The target is FliT, the flagella biosynthesis chaperone for FliD, from an unclassified Shewanella.

Target sequence: MTSQQSALAQVNQDVAATLAALANTPSEDVNSDDLVSKLQELSLQRQNILDVLLADETLTDVSFWQEQWQLTQTFSQGAIEARDHRQSLLHAGRQTTRHINMYQSIDDNR

Starting nanobody, numbered sequentially along its chain: QVQLQESGGGSVQPGGSLTLSCAASGYTSNILISGWFRQAPGKENEGVAAIIISTGTPTYADSVKGRFTISRDNAKDTVYLRMNSLKPEDTAIYYCASMVRDDDSGEYLAYWGQGTQVTVSS

Here is the predicted structure of the unmutated complex.
């Protein structure tokens, strides 16, 4: 599954970059909505690749799973921090009552 | 969410054996893979062993292959690490970890236990 592992590495890099960009973008900025949409697409890609690799019995290296555990923790924390930042800005201005998923909650400030 | 509770740590002499347990509670039906990490003083976390919950397929670090066995009891939501032929370099805090798929978002989430000390010395 070298191609699936390579695809996962690229998606992980893109998730990290998107989260970093979100952390530096004000929630009222139009680019914030684009970044949240990109993160949702990347999250789906990451989920699909990990599902395939969980079924791959040729993966015997615990260091691979160790890396994915660490990245998963980092990405979850980054998403929570981005959501909390946007919620803080929403309390200063305008709120939305719509809730659909974690990435939509980050985006849903109008 | 999932909470993990380790037990079974302690002190043994070189060549001794210990079995660690990791009991999971909460939304445990969504656990996909569970495993053990360890951290010795002044070192980075090292993956020790992991087991895919649905298939029982284990993975190991090279340093523990042939000495450690990871297993699961899905009825008790518990994962075990049987450690045989223990060496001083196995001394570390051992952490249980699980990766879970969140039902609402479909995202993967990582959970960690509090750690249990294993000491191997004369």
């Amino acid at each position: 599954m070298t191609s699936q592992q390579s695809a996962l590495a690229q998606v992980n890099q893109d998730v990290a970059a998107t989260l970093a960009a979100l952390a530096n973008t004000p929630s009222e900025d139009v680019n914030s909505d684009d970044l949240v949409s990109k993160l949702q697409e990347l999250s789906l890609q990451r989920q699909n690749i990990l599902d395939v690799l969980l079924a791959d019995e040729t993966l015997t290296d615990v260091s691979f799973w160790q890396e994915q555990w660490q990245l998963t923790q980092t990405f979850s924390q980054g998403a929570i921090e981005a959501r909390d930042h946007r919620q803080s800005l929403l309390h200063a201005g305008r709120q939305t009552t719509r809730h659909i998923n974690m990435y939509q909650s980050i985006d849903d400030n109008r | 969410q999932v909470q993990l509770q380790e037990s079974g740590g302690g002190s043994v002499q070189p060549g001794g054996s210990l079995t660690l347990s990791c009991a999971a509670s909460g939304y445990t039906s969504n656990i996909l893979i569970s495993g053990w990490f360890r951290q010795a003083p002044g070192k980075e976390n090292e993956g020790v062993a992991a087991i895919i919950i649905s298939t029982g397929t284990p993975t190991y670090a090279d340093s523990v292959k042939g000495r450690f066995t990871i297993s699961r009891d899905n009825a008790k939501d518990t994962v075990y690490l049987r450690m045989n032929s223990l060496k001083p370099e196995d001394t570390a805090i051992y952490y249980c970890a699980s990766m879970v798929r969140d039902d609402d978002s479909g995202e993967y989430l990582a959970y960690w236990g509090q750690g249990t000390q294993v000491t191997v010395s004369s």

All structures and binding outcomes here are computed predictions rather than measurements.

## Mutant 1

In the starting binder, Tyr108 rests against target Leu50 and Leu54 and hydrogen-bonds to Asp51, while Gly35 and Leu109 only graze the target. If the binder carried p.Gly35Ser, p.Tyr108Arg and p.Leu109Val, would its predicted binding get stronger?

Prediction: No, it would weaken instead. Binder Arg108 forms a salt bridge with target Asp51 but misses Leu54. Ser35 presses on target Trp69, which loses its hydrogen bond to the backbone of binder Ser98. Either change could be costly, and the starting design remains the current lead.

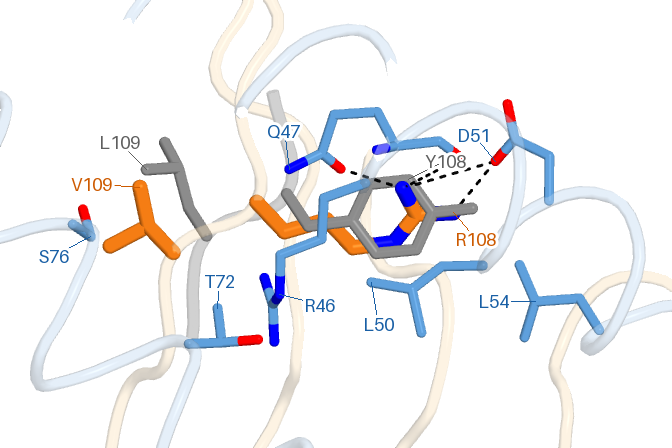
Mutations p.Tyr108Arg and p.Leu109Val near target Gln47, Asp51 and Thr72, with old side chains gray, new ones orange and target residues blue. Throughout, dashed lines are the polar contacts of just the one model drawn; the description keeps to bonds found in a majority of the models.

## Mutant 2

Binder Leu32 contacts target Leu54, and binder Glu107 hydrogen-bonds to target Ser43. True or false: compared with the current lead, p.Leu32Tyr with p.Glu107Phe changes predicted binding very little.

Prediction: False; binding deteriorates. Tyr32 adds a hydrogen bond to target Asp51 and Phe107 reaches target Leu39 and Ala79, but packing elsewhere against target Leu54, Val62 and Trp65 thins out. The larger rings may unseat the binder.

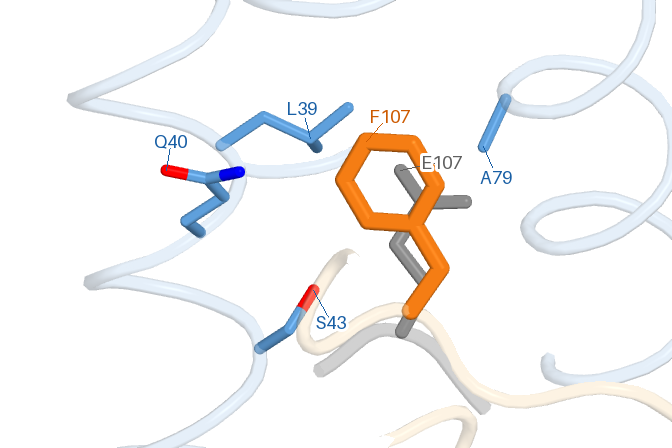
Mutation p.Glu107Phe near target Leu39, Ser43 and Ala79, with the old binder overlaid on the new pose.

## Mutant 3

Binder Ile53 and Pro58, in CDR2, make no lasting contact with the target. True or false: the mutant with p.Ile53Thr and p.Pro58Leu is expected to bind less tightly than the current lead.

Prediction: False; it binds more tightly and becomes the current lead. Thr53 stays clear of the target and Leu58 only brushes target Thr60. However, binder Ile52 now meets target Trp65, and binder Thr55 meets target Glu57, suggesting an indirect benefit through loop shape.

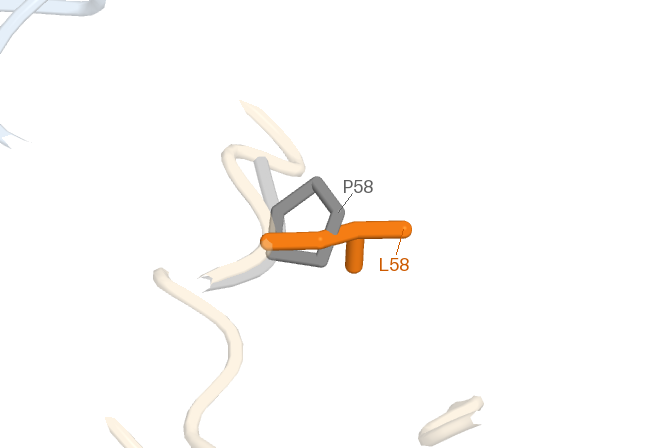
Mutation p.Pro58Leu, with no target residue close enough to draw.

## Mutant 4

Binder Ile33 nestles against target Trp65 and Trp69, and binder Ser34 skims the latter. In your opinion, do p.Ile33Pro and p.Ser34Gly push predicted affinity up or down?

Prediction: Down, by a large margin. The binder cannot be placed reliably, so there are no new contacts to read. A rigid proline beside a flexible glycine may distort the strand that faces the two tryptophans.

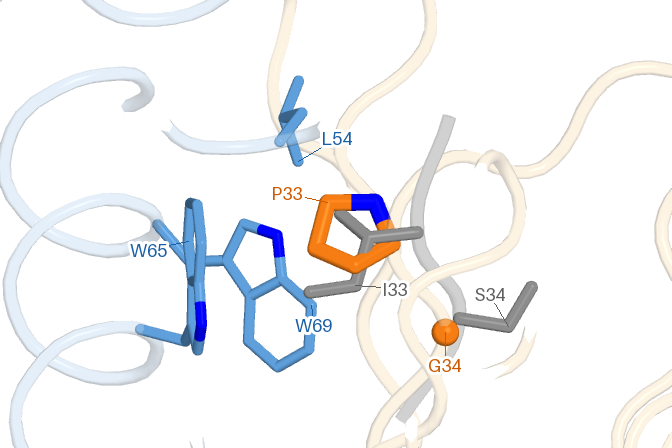
Mutations p.Ile33Pro and p.Ser34Gly with target Leu54, Trp65 and Trp69.

## Mutant 5

Binder Ser98 hydrogen-bonds through its backbone to target Trp69, while binder Asp104 has no regular partner. With p.Ser98Ala and p.Asp104Glu, does the binder lose or gain predicted affinity relative to the current lead?

Prediction: Neither gain nor loss, so the mutations are not kept. Ala98 preserves the backbone bond, which apparently needs no serine hydroxyl, and Glu104 remains unengaged.

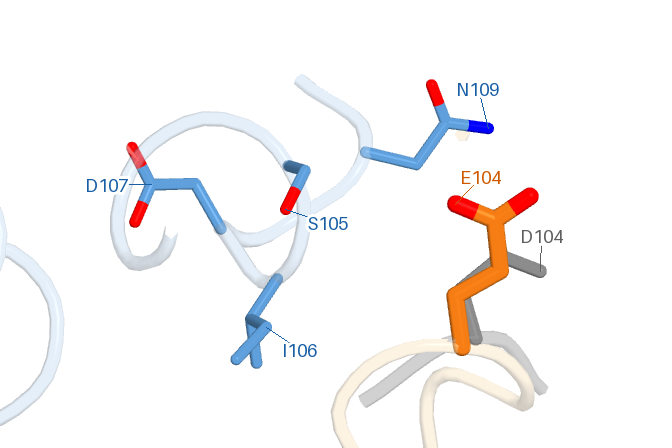
Mutation p.Asp104Glu near target Ser105, Ile106 and Asp107.

## Mutant 6

Binder Asn30, Asp103 and Ser105 are loop residues without stable target contacts. Would p.Asn30Gly, p.Asp103Pro and p.Ser105Thr disrupt modelled binding?

Prediction: No, binding looks undisturbed. None of the replacements engages the target either, which probably explains the tolerance. The current lead stays.

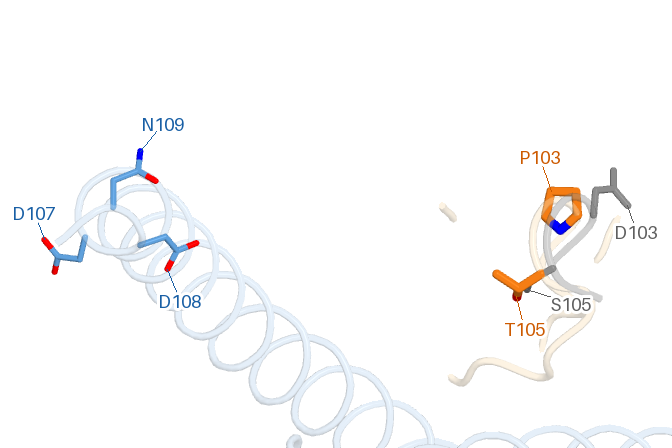
Mutations p.Ser105Thr and p.Asp103Pro near target Asp107, Asp108 and Asn109.

## Mutant 7

Binder Ile52 touches target Leu54 and Trp65, and binder Ser105 is free. Binder Tyr108 lies along target Gln47, Leu50 and Leu54 and hydrogen-bonds to Asp51. If the binder carried p.Ile52Leu, p.Ser105Arg and p.Tyr108Phe, would its predicted binding get stronger?

Prediction: No, it would weaken. Leu52 keeps the same partners, but Phe108, lacking a hydroxyl, gives up the bonding to target Asp51 and also leaves Leu54. Arg105 approaches target Arg83, another positive charge. Lost hydrogen bonding and repulsion are both plausible causes.

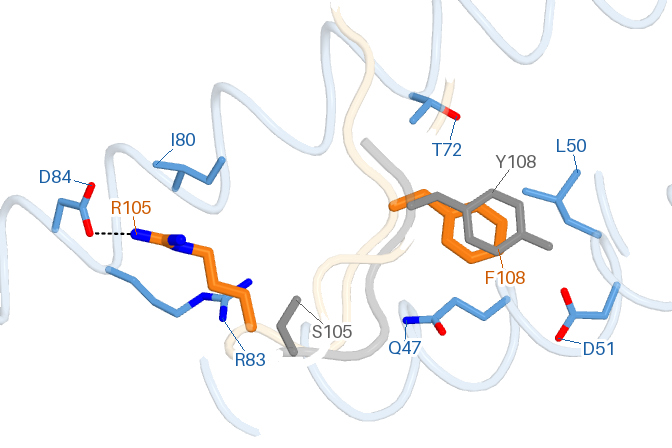
Mutations p.Tyr108Phe and p.Ser105Arg near target Leu50, Asp51 and Arg83.

## Mutant 8

Binder Ile33 sits against target Trp65 and Trp69, and binder Leu58 lightly touches target Thr60. True or false: compared with the current lead, p.Ile33Lys with p.Leu58Pro changes predicted binding very little.

Prediction: False; binding deteriorates sharply. Lys33 still reaches both tryptophans, but binder Ala50 and Ile52 lose their packing, and Pro58 has no stable contact. Burying a charge in this hydrophobic patch is probably costly, though restoring the proline may contribute.

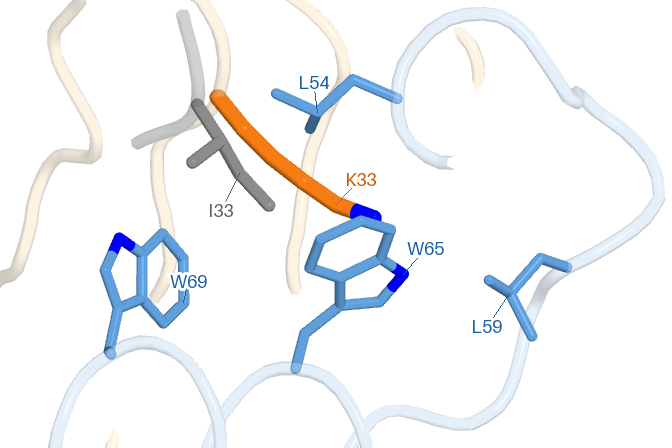
Mutation p.Ile33Lys among target Leu54, Leu59, Trp65 and Trp69.

## Mutant 9

Binder Ser54 grazes target Leu54, and binder Gly106 and Glu107 just reach target Gln47. True or false: the mutant with p.Ser54Gln, p.Gly106Tyr and p.Glu107Gly is expected to bind less tightly than the current lead.

Prediction: False; binding is roughly equal, and nothing is carried forward. Tyr106 finds target Gln40, while Gln54 and Gly107 offer little contact. Packing is gained at target Trp65 and reduced at Gln68, Trp69 and Thr72, so the changes may cancel.

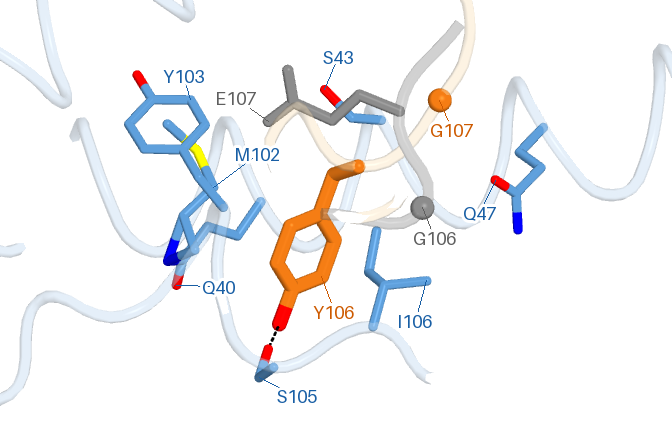
Mutations p.Gly106Tyr and p.Glu107Gly near target Gln40, Ser43 and Gln47, with the old binder overlaid on the new pose.

## Mutant 10

Binder Thr55 contacts target Ala55 and Glu57, and binder Thr59 contacts target Thr60 and Val62. Do you think p.Thr55His and p.Thr59Leu push predicted affinity up or down?

Prediction: Neither direction, it seems. Both replacements retain those partners, and His55 adds a hydrogen bond to the backbone of target Leu54 without evident benefit. This region appears to accept larger side chains. The current lead is unchanged.

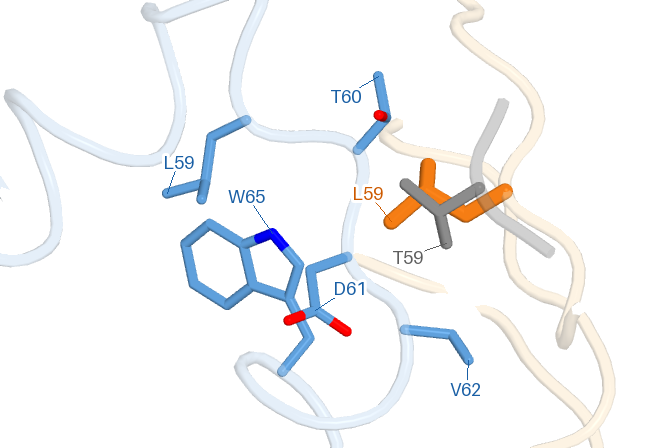
Mutation p.Thr59Leu beside target Thr60, Val62 and Trp65.

## Mutant 11

Binder Ile52 leans on target Leu54 and Trp65. Binder Tyr108 covers target Gln47, Leu50 and Leu54 and bonds to Asp51. With p.Ile52Thr and p.Tyr108Ser, does the binder lose or gain predicted affinity?

Prediction: It gains affinity, and both mutations enter the current lead. Thr52 barely reaches target Leu54, while Ser108 hydrogen-bonds to target Gln47 through both backbone and side chain. Binder Glu107 now packs against target Ser43, and binder Trp112 against target Trp69. The smaller residues may let the binder settle differently, but neither can be credited alone.

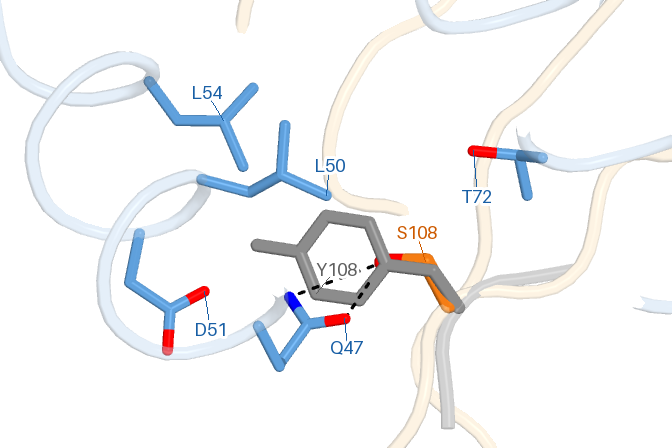
Mutation p.Tyr108Ser near target Gln47, Leu50 and Asp51.

## Mutant 12

Binder Thr57 rests on target Glu57, while binder Tyr111 has no consistent contact. Would p.Thr57Tyr and p.Tyr111Leu disrupt modelled binding?

Prediction: Yes, binding is weakened. Tyr57 bonds to the backbone of target Glu57 and reaches Thr60, but binder Thr55 loses its packing, perhaps crowded out by the ring. Leu111 stays unengaged, yet its neighbour Trp112 leaves target Trp69, so it could matter indirectly.

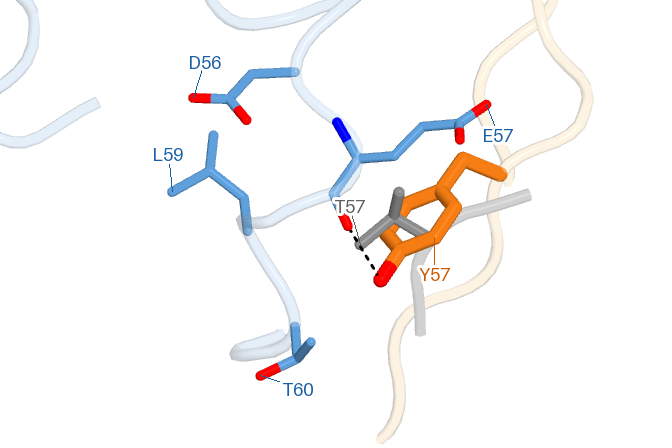
Mutation p.Thr57Tyr beside target Glu57 and Thr60.

## Mutant 13

Binder Glu107 lies against target Ser43, while binder Ser29 and Ser105 lack regular partners. If the binder carried p.Ser29Asp, p.Ser105Thr and p.Glu107Val, would its predicted binding get stronger?

Prediction: Yes, it would get stronger, and all three mutations join the current lead. Val107 fits against target Ser43, Leu44, Met102 and Tyr103, and binder Leu109 also meets that tyrosine. Thr105 contacts target Met102 and hydrogen-bonds to its backbone, while Asp29 stays free. Valine plausibly suits this largely nonpolar patch better than glutamate. Thr105 found no partner in mutant 6, so its role seems to depend on its surroundings.

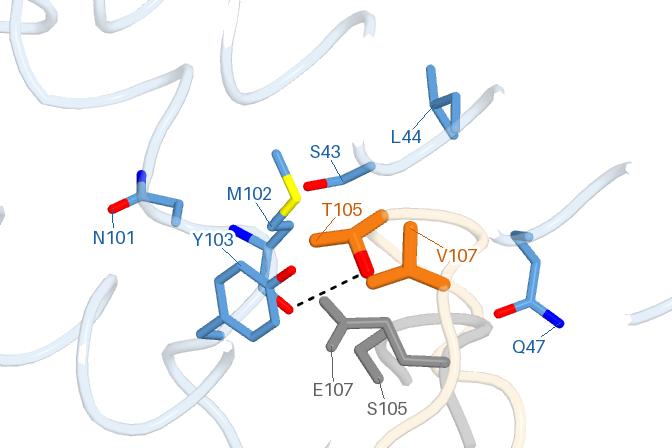
Mutations p.Glu107Val and p.Ser105Thr near target Ser43, Leu44, Met102 and Tyr103.

## Mutant 14

Binder Gly35 skims target Trp69, and binder Ala110 contacts target Gln73. True or false: compared with the current lead, p.Gly35Ser with p.Ala110Phe changes predicted binding very little.

Prediction: False; binding deteriorates greatly. Both new side chains press on target Trp69, and its bond to the backbone of binder Ser98 disappears, as in mutant 1, which also carries Ser35. Binder Met99 leaves target Trp65 too. Crowding around the tryptophans is a likely cause, although neither mutation is tested alone.

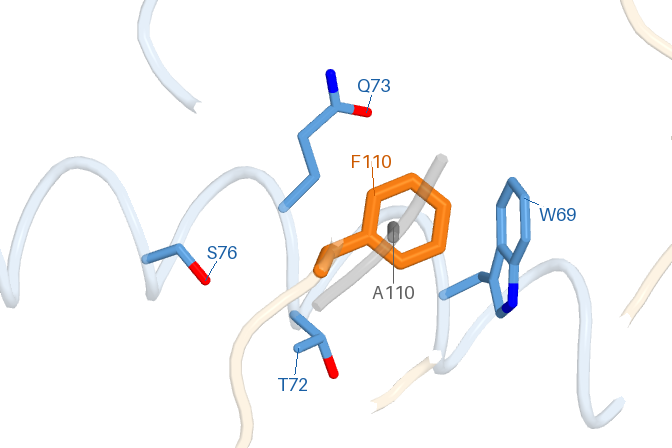
Mutation p.Ala110Phe beside target Trp69, Thr72 and Gln73.

## Mutant 15

Binder Thr59 touches target Thr60, Asp61 and Val62, and binder Arg101 forms a salt bridge with target Asp51. True or false: the mutant with p.Thr59Ile and p.Arg101Thr is expected to bind less tightly than the current lead.

Prediction: False; binding is roughly equal, and the current lead stands. Thr101 gives up the salt bridge, while Ile59 trades target Asp61 for Trp65. Either the bridge contributes little or the new hydrophobic contact compensates.

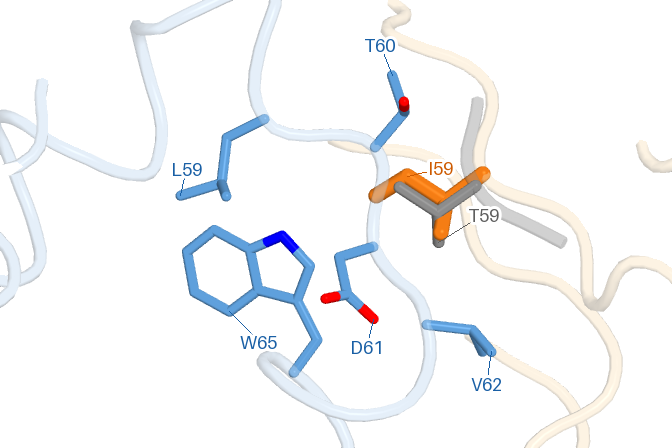
Mutation p.Thr59Ile near target Thr60, Val62 and Trp65.

## Mutant 16

Binder Ser98 makes a backbone hydrogen bond to target Trp69, and binder Ser108 bonds to target Gln47. Would you say p.Ser98Phe and p.Ser108Tyr push predicted affinity up or down?

Prediction: Neither direction, it seems, so neither is kept. Phe98 retains the backbone bond. Tyr108 recovers target Leu50 and Asp51, but binder Val107 loses target Ser43 and Leu44. This may be an even trade, and it cautions against crediting serine alone for mutant 11.

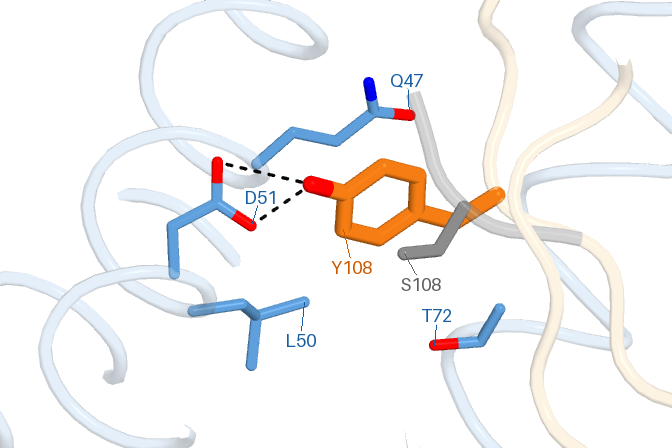
Mutation p.Ser108Tyr near target Gln47, Leu50 and Asp51.

## Mutant 17

Binder Leu32, Thr57 and Thr105 contact target Leu54, Glu57 and Met102, respectively. With p.Leu32Pro, p.Thr57Ser and p.Thr105Arg, does the binder lose or gain predicted affinity relative to the current lead?

Prediction: It loses a great deal of affinity. Pro32 still touches target Leu54, but Ser57 only brushes target Glu57. Arg105 leaves target Met102 for Ile80, close to Arg83, and binder Val107 loses part of its packing. Charge repulsion fits both this result and mutant 7, though proline may also strain CDR1.

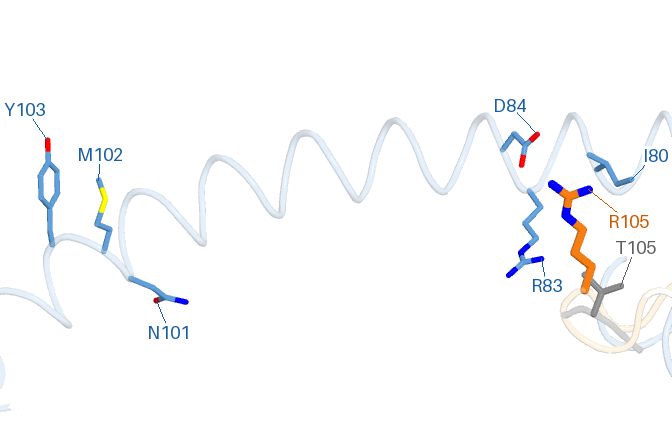
Mutation p.Thr105Arg with target Ile80, Arg83 and Met102.

## Mutant 18

Binder Thr52 grazes target Leu54, and the backbone of binder Ser98 bonds to target Trp69. Would p.Thr52Asn and p.Ser98Pro disrupt modelled binding?

Prediction: Yes, binding is severely disrupted. Asn52 gains a hydrogen bond to the backbone of target Leu54. The bond to target Trp69 shifts from binder position 98 to Ala97, and binder Met99 loses target Trp65 and Thr72. Since alanine and phenylalanine are tolerated at 98, proline's backbone constraint is the likely problem, though Asn52 cannot be excluded.

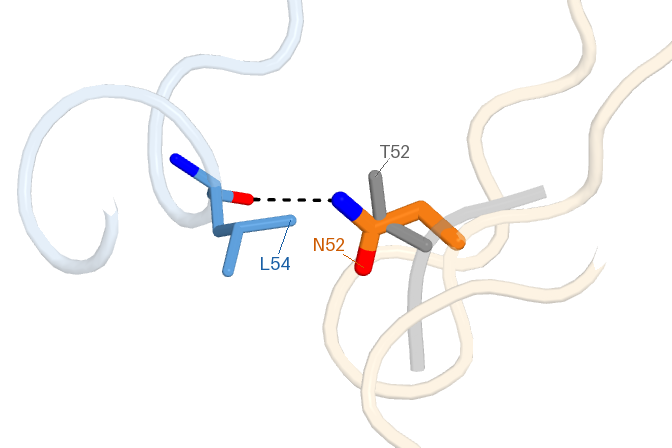
Mutation p.Thr52Asn beside target Leu54.

## Mutant 19

Binder Ser54 lightly touches target Leu54 and Ala55, while binder Asp103 has no lasting contact. If the binder carried p.Ser54Arg and p.Asp103Pro, would its predicted binding get stronger?

Prediction: No, binding would stay about the same, and the current lead is retained. Arg54 only skims target Ala55, and Pro103 stays free. Binder Thr105 and Val107 both lose target Met102, and the contacts do not explain why this costs so little.

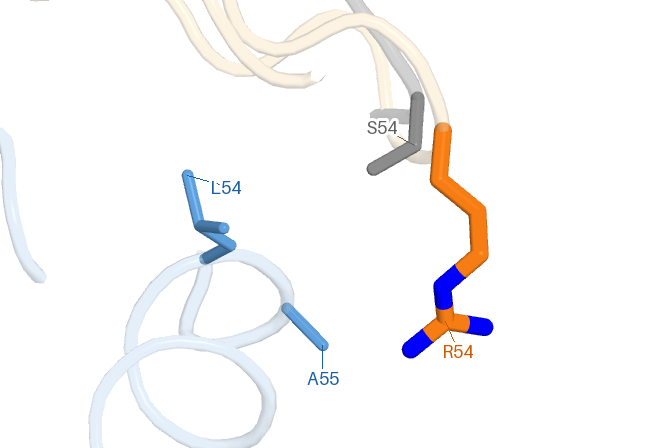
Mutation p.Ser54Arg near target Leu54 and Ala55.

## What the predictions favor

The best design is mutant 13, predicted to bind far better than the starting nanobody. It carries p.Ser29Asp, p.Ile52Thr, p.Ile53Thr, p.Pro58Leu, p.Ser105Thr, p.Glu107Val and p.Tyr108Ser.

Final sequence: QVQLQESGGGSVQPGGSLTLSCAASGYTDNILISGWFRQAPGKENEGVAAITTSTGTLTYADSVKGRFTISRDNAKDTVYLRMNSLKPEDTAIYYCASMVRDDDTGVSLAYWGQGTQVTVSS

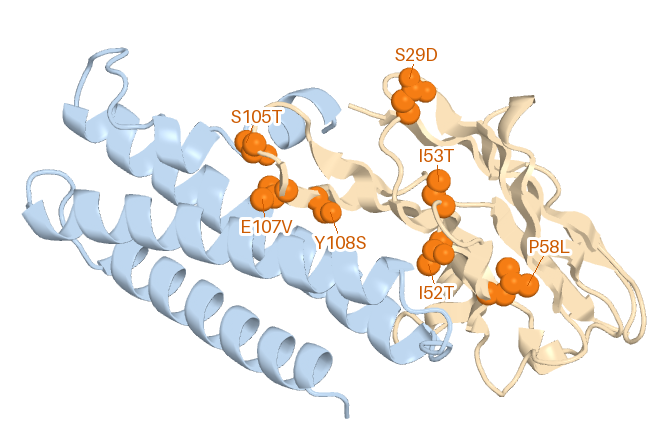
The final complex, with the target pale blue, the binder pale orange and side chains that differ from the start as orange spheres.

The predictions favor a hydrophobic core around target Leu54, Trp65 and Trp69, supplied by binder Leu32, Ile33, Phe37, Ala50, Ala97, Met99 and Trp112. Hydrogen bonds frame it, from the backbones of binder Asn45 and Gly47 to target Gln66, and from the backbone of binder position 98 to target Trp69. Small residues at binder positions 35 and 110 appear to leave that tryptophan room.

In CDR3, they favor compact, uncharged side chains: Thr105 and Val107 facing the patch around target Leu44, Met102 and Tyr103. Binder position 108 does well with a hydroxyl, whether serine's for target Gln47 or tyrosine's for target Asp51. In CDR2, Thr52, Thr53 and Leu58 accompany predicted gains despite little direct contact, while positions 54, 55 and 59 tolerate change.

The binder features to avoid, inferred from mutations made in combination, are charge at 33, proline at 32, 33 or 98, added bulk at 35 and 110, large rings at 32, 57 or 107, and arginine at 105 near target Arg83. The predictions favor new contacts that leave the packing around the target's two tryptophans intact.